# Fitting a helical minibinder to a phasin

How do you hold on to a stretch of helices whose surface mixes oily and polar groups? Our target, a phasin family protein from Hyphomicrobiales, presents methionines, leucines and aromatic rings among serines, amides and charges. Covering the first kind is generally favorable, while covering the second means replacing the water they lose.

Here is the target: MFSFEDANKYGKDAMENMLKSYSAMAQGMQTLTTEATDYSKKSYEDNAAVVEQLFGAKTLEKAFEIQSDHAKSSYEGFVAQATKMSEIYADLARKAYEPYEAAVATPAPAAKKASNAD

And here is our starting binder, with 69 residues and two helices: KPREVYQASLTVYYGVFATDQENIAKGLIWLLKNADLSPWERKHAERVLALYEELLRTAREVFERGIRQ

Computed backbone of the complex, before any changes:
Amino acid sequence: MFSFEDANKYGKDAMENMLKSYSAMAQGMQTLTTEATDYSKKSYEDNAAVVEQLFGAKTLEKAFEIQSDHAKSSYEGFVAQATKMSEIYADLARKAYEPYEAAVATPAPAAKKASNAD
Amino acid sequence: KPREVYQASLTVYYGVFATDQENIAKGLIWLLKNADLSPWERKHAERVLALYEELLRTAREVFERGIRQ
Repeated sequence: MFSFEDANKYGKDAMENMLKSYSAMAQGMQTLTTEATDYSKKSYEDNAAVVEQLFGAKTLEKAFEIQSDHAKSSYEGFVAQATKMSEIYADLARKAYEPYEAAVATPAPAAKKASNAD
Repeated sequence: KPREVYQASLTVYYGVFATDQENIAKGLIWLLKNADLSPWERKHAERVLALYEELLRTAREVFERGIRQ
């Protein structure tokens, strides 16, 4: 009673796990690329805003304050993006392993026997 | 290939940050050498410059750790 139905379920589960791994990999790769593009665009926009603020500054004291605030904000932005990128990469590696782990844990002989039994 | 995309993306982040900090530092250095700054203005400009240099140093350490990951 564990023959054909078990082999079909095993093959379907293995296929689904492989598709999940592929999809997770593609999504993670796209996210890494998109985040880099978004960061570059936001950095450019923030730099332009700082330049406008500096043109409006009436004293060197105000100009230095604007620059100090920009320095701190830029650093915090870089660290936040580096941290997020590291987390995305770690999650991507984990998700690629999870479907493999599930597929390896399921016995293959039923699926192999089904392909040979014709 | 996911590692290569990760490393390239991180390099972009660091490159953007480092370029921004270097440009601002160049401007501050020019002011310290060429502008007639009051003692207070000079001290404040030096503090801002030191801040940018420290942030660049720390960011390089974050970048290098990420590349080795």

None of these binders has been made or assayed, so every structure and every effect on binding is a prediction. We compare each variant with the template, meaning the best design so far, and mutations are always in the binder.

## Along the binder's two helices

We begin with Y14→D in helix 1, which is expected to hurt. An aromatic ring gives way to a short acid, but neither design can be placed reliably on the target, so contacts cannot tell us why.

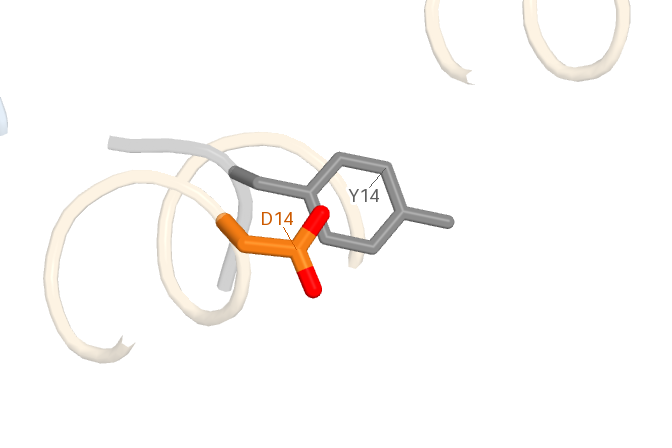
Y14→D, with the old binder overlaid on the new pose and no target residue near enough to draw; close-ups show old side chains in gray, new ones in orange and target residues in blue. These views use one predicted model apiece and draw its polar contacts as dashes; the text counts only contacts that most of the models share.

In helix 2, L55→W is also expected to hurt. Tryptophan demands much more room than leucine, though with the binding geometry unsettled, crowding is only a guess.

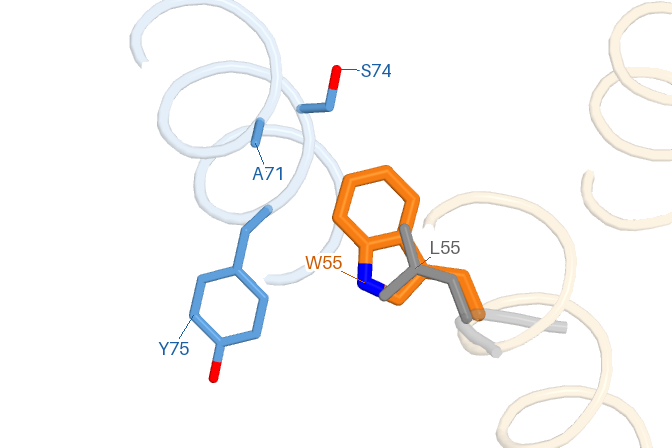
L55→W, with the old binder overlaid on the new pose, beside target A71, S74 and Y75.

Next comes E41→I + A59→V, a pair expected to hurt. Both put β-branched side chains into helix 2, and helices generally disfavor those. We have no trustworthy pose, and cannot separate the two mutations.

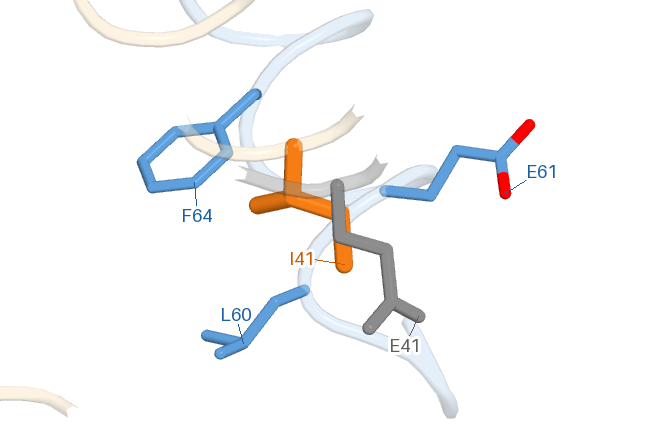
E41→I with target L60, E61 and F64.

What about R47→E? We expect it to hurt. It reverses a charge on helix 2, but the placement is too uncertain to name any partner for that charge.

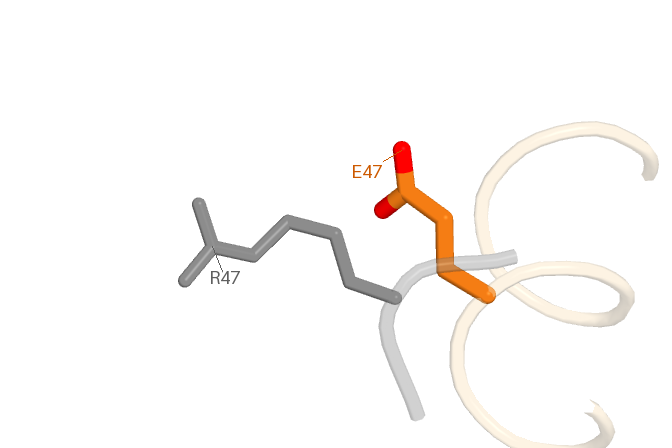
R47→E, with no target residue close enough to show.

With A45→R, the expectation is again that it hurts. A small helix 2 side chain becomes long and positive, and there are no dependable contacts to interpret.

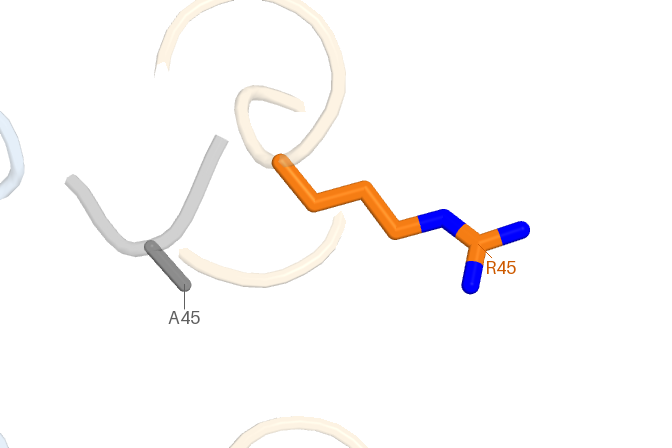
A45→R, with the old binder overlaid on the new pose and no target residue within drawing range.

Returning to position 59, A59→Y is expected to hurt. Both variants that enlarge this alanine fall behind, which might reflect limited space, although neither gives a clear pose. The starting design remains our template.

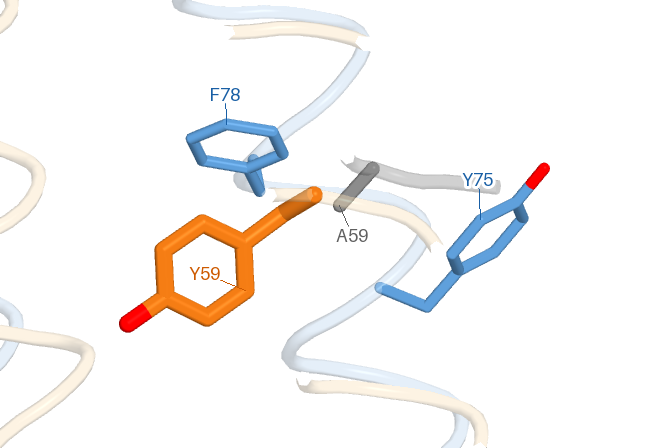
A59→Y with target Y75 and F78.

Now take W40→K, which is expected to help greatly. The binder gains a well-defined placement, with K40 in helix 2 lying against target E61. A flexible, positive side chain plausibly suits this acidic neighbor better than a bulky indole does, though removing the tryptophan may matter in itself. This variant becomes the template.

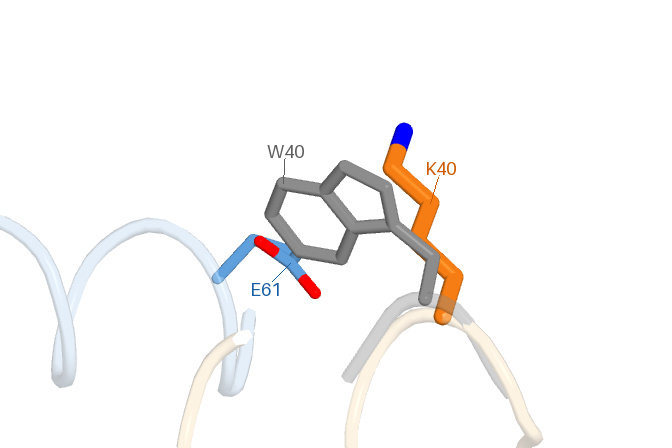
W40→K with target E61.

## Helix 1 and the surface beneath it

Y6→M is expected to hurt badly. In the template, the tyrosine rests against target M85, S86 and Y89; with methionine, the binder's placement becomes uncertain again. Since methionine is hydrophobic too, we can infer that the ring's breadth and rigidity matter here. We keep Y6.

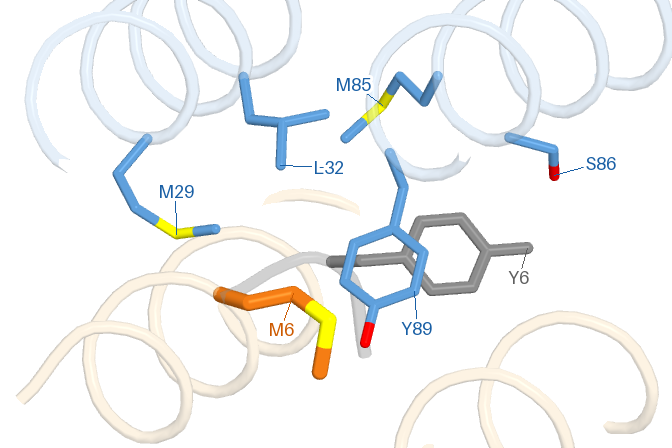
Y6→M among target M29, L32, M85, S86 and Y89.

The double mutation S9→N + I24→F is expected to help a great deal. Where serine only grazes target L32, asparagine lies against it and hydrogen-bonds to the backbone of target L32 and A36. Where isoleucine meets only target Q67, phenylalanine also reaches V50, L54 and H70.

Elsewhere, binder Y52 shifts its hydrogen bond from the backbone of target Q67 to the side chain, and binder Y13 loses its bonds to the backbone of target E35 and A36. Fuller packing by the new ring is an attractive explanation, but this variant cannot divide the credit. Both mutations enter the template.

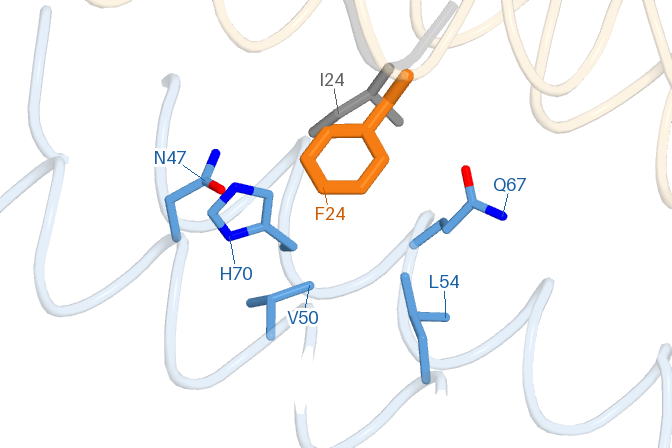
I24→F among target N47, V50, L54, Q67 and H70.

## Across the binding face and out to its edge

On helix 2, T58→E is expected to make little difference. Either side chain leans on target Y75, so glutamate's methylene groups may stand in for threonine. Binder N9 loses its bonds to the target backbone, while binder Y13 regains one to target A36. The template keeps T58.

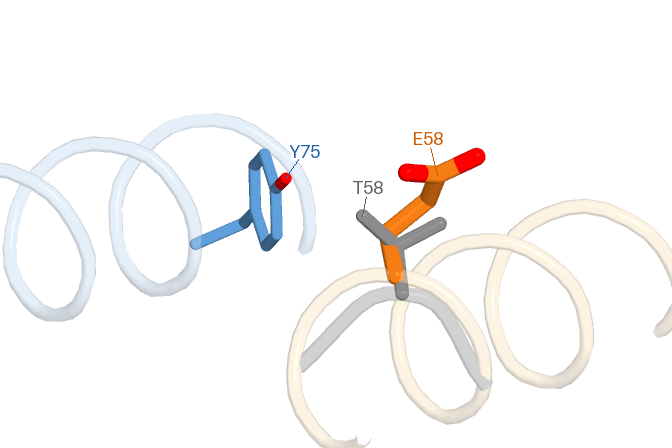
T58→E with target Y75.

Back on helix 1, we expect V5→L + L10→R to hurt. Position 5 holds on to target M29 and L32, but position 10 gives up target A82, and the arginine finds no lasting partner. Nearby, binder Y6 and N9 gain some packing, while N9 loses its bond to target A36 and binder Y13 slips off target E35 and A36. Trading a nonpolar contact for an unpartnered charge is the likelier cost, though it is not isolated. Neither mutation is kept.

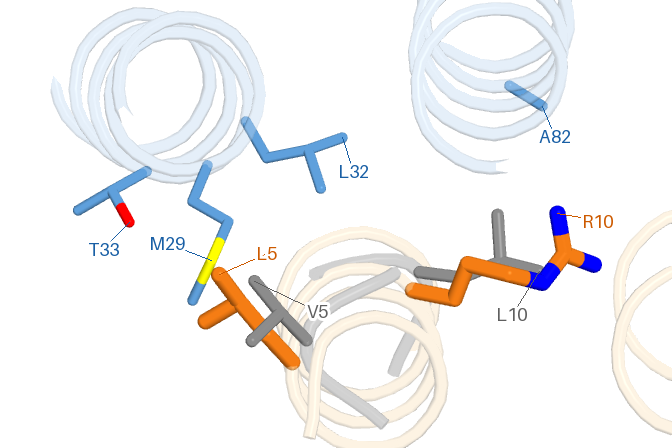
V5→L + L10→R with target M29, L32, T33 and A82.

At the amino terminus, K1→S is expected to leave binding much as it is. Both residues merely brush target M29, suggesting that this loop position contributes little. K1 stays.

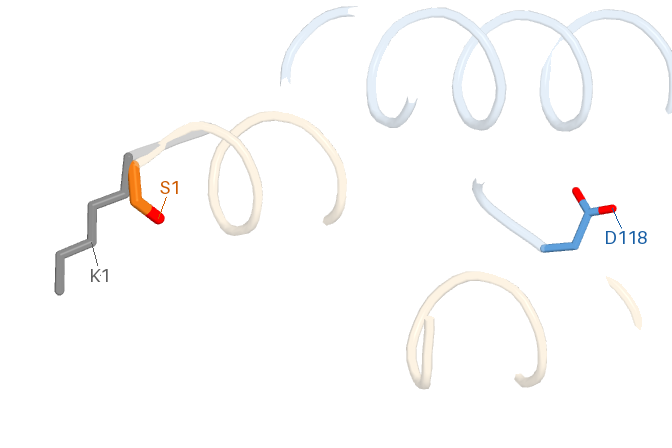
K1→S with target D118.

## Around target Q67 and S68

Consider F24→Q + V48→I, which is expected to hurt. Glutamine hydrogen-bonds to target Q67, but gives up the ring's packing against V50, L54, Q67 and H70. On helix 2, isoleucine retains target F64 and loses S68.

Hydrogen bonds also disappear between binder D20 and target N47, binder Y52 and target Q67, and binder N9 and target A36, whose backbone bonds to binder Y13 instead. A new polar contact seems poor compensation for the ring, although I48 may share the blame. The template is unchanged.

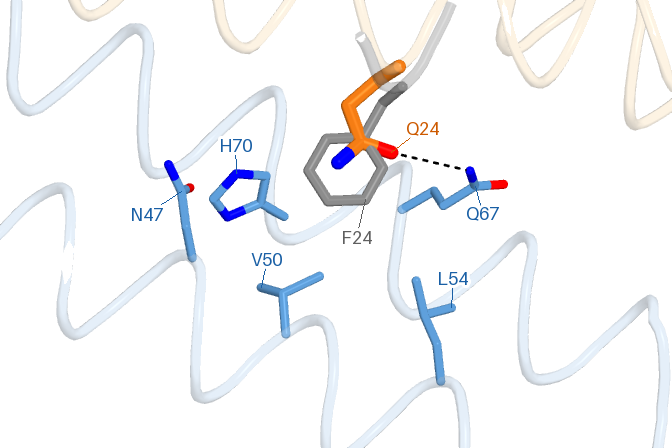
F24→Q among target N47, V50, L54, Q67 and H70.

One turn along helix 2, L51→Y is expected neither to help nor to hurt appreciably. Leucine touches target S68 and K72, while tyrosine touches A71 and K72. That looks like an even exchange, and we retain leucine.

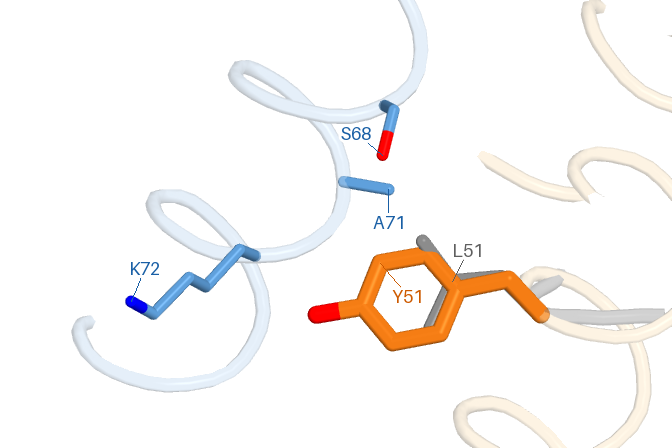
L51→Y with target S68, A71 and K72.

## From target A36 across to Y89

Now for Y13→V, which is expected to help. In the middle of helix 1, valine keeps the tyrosine's contacts with target A36, Y39, F78, Q81 and M85, dropping only E35. Binder Y6 now reaches target L32, and binder N9 exchanges its backbone partners for packing and a hydrogen bond with target T33. Binder F24, meanwhile, loses target L54. Perhaps a compact side chain lets the helix settle more comfortably into this largely nonpolar patch. V13 joins the template.

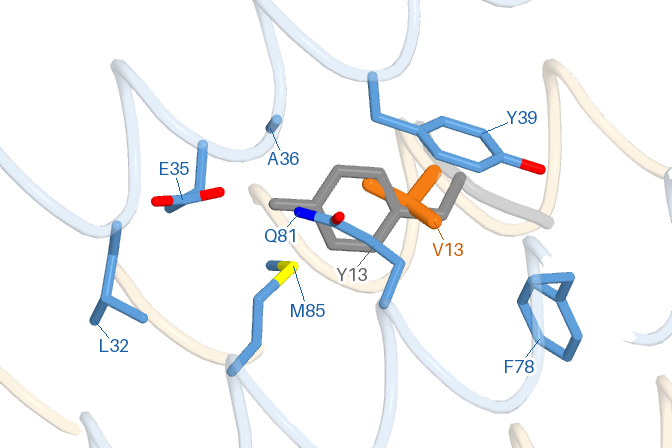
Y13→V among target L32, E35, A36, Y39, F78, Q81 and M85.

For N9→A, we expect essentially no change. Alanine still meets target L32, but loses the packing with T33 and A36 and the hydrogen bond to T33. Those interactions apparently add little in this template, perhaps because alanine favors the helix and has no amide to strip of water. We keep N9.

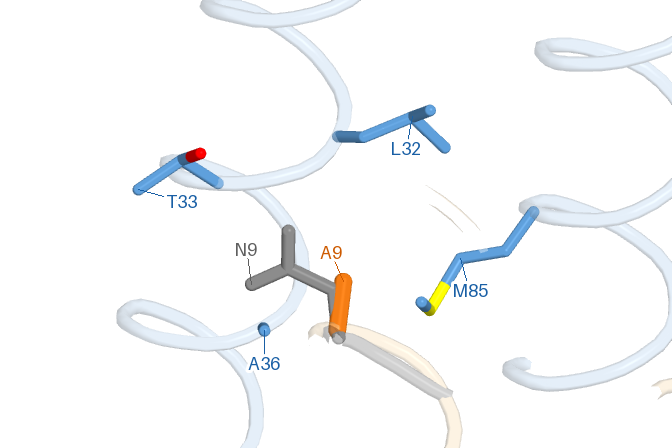
N9→A with target L32, T33, A36 and M85.

E41→D + Q69→K is expected to be roughly neutral. The shorter acid still contacts target L60. At the binder's carboxyl terminus, lysine rests against target S86 and Y89, without the hydrogen bonds glutamine makes to S86. Target E61 also loses its contact with binder K40 and its hydrogen bond with binder H44. The contacts do not explain why these losses cost so little, and neither mutation is carried forward.

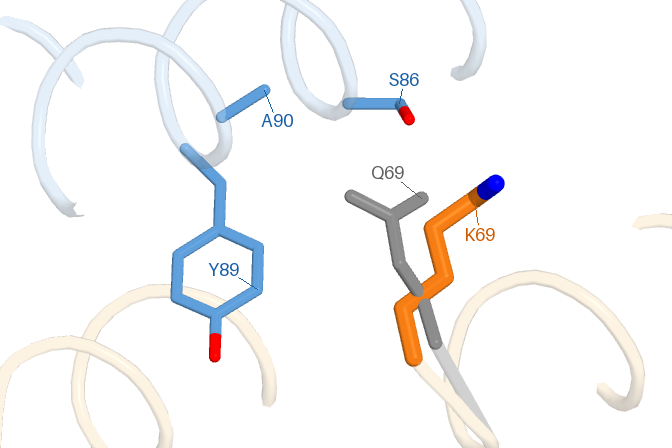
Q69→K with target S86, Y89 and A90.

## The whole interface

The best design of the series carries S9→N + Y13→V + I24→F + W40→K. It is predicted to bind far better than the start, with a confidently modelled interface.

Its sequence is: KPREVYQANLTVVYGVFATDQENFAKGLIWLLKNADLSPKERKHAERVLALYEELLRTAREVFERGIRQ

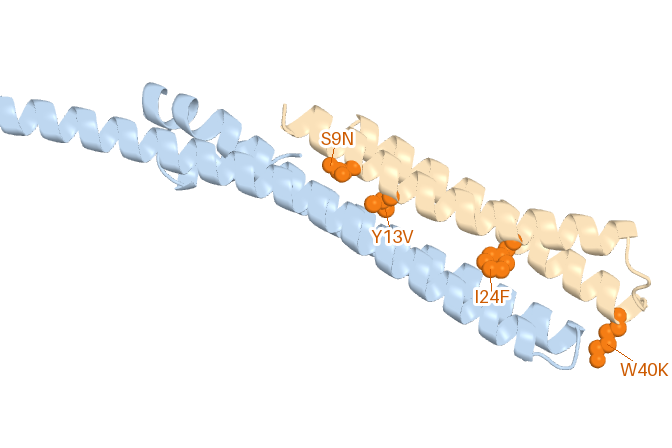
The final complex, with the target in pale blue, the binder in pale orange and the side chains that differ from the start as orange spheres.

So what does this target want? Along binder helix 1, the predictions favor hydrophobic side chains sized to their sites: an aromatic ring at position 6 against target M85 and Y89, a compact valine at 13 against target Y39 and F78, and probably phenylalanine at 24 against target V50, Q67 and H70. That last preference, like the one for leucine at 10, rests on paired mutations.

On helix 2, they strongly favor lysine over tryptophan at 40, beside target E61. They also favor keeping A45 against target F64, and L55 and A59 against target Y75, with helix 1's Y14 covering target F78. Binder D20 and Y52 supply modelled hydrogen bonds whose separate value is untested, while positions 1, 9, 51, 58 and 69 each tolerate a substitution.

The predictions argue against charges at binder positions 10, 14 and 45, extra bulk at 55 and 59, and charge reversal at 47. They also caution against giving up a well-seated ring for a hydrogen bond, since on this surface the fit of a side chain appears to be the better guide.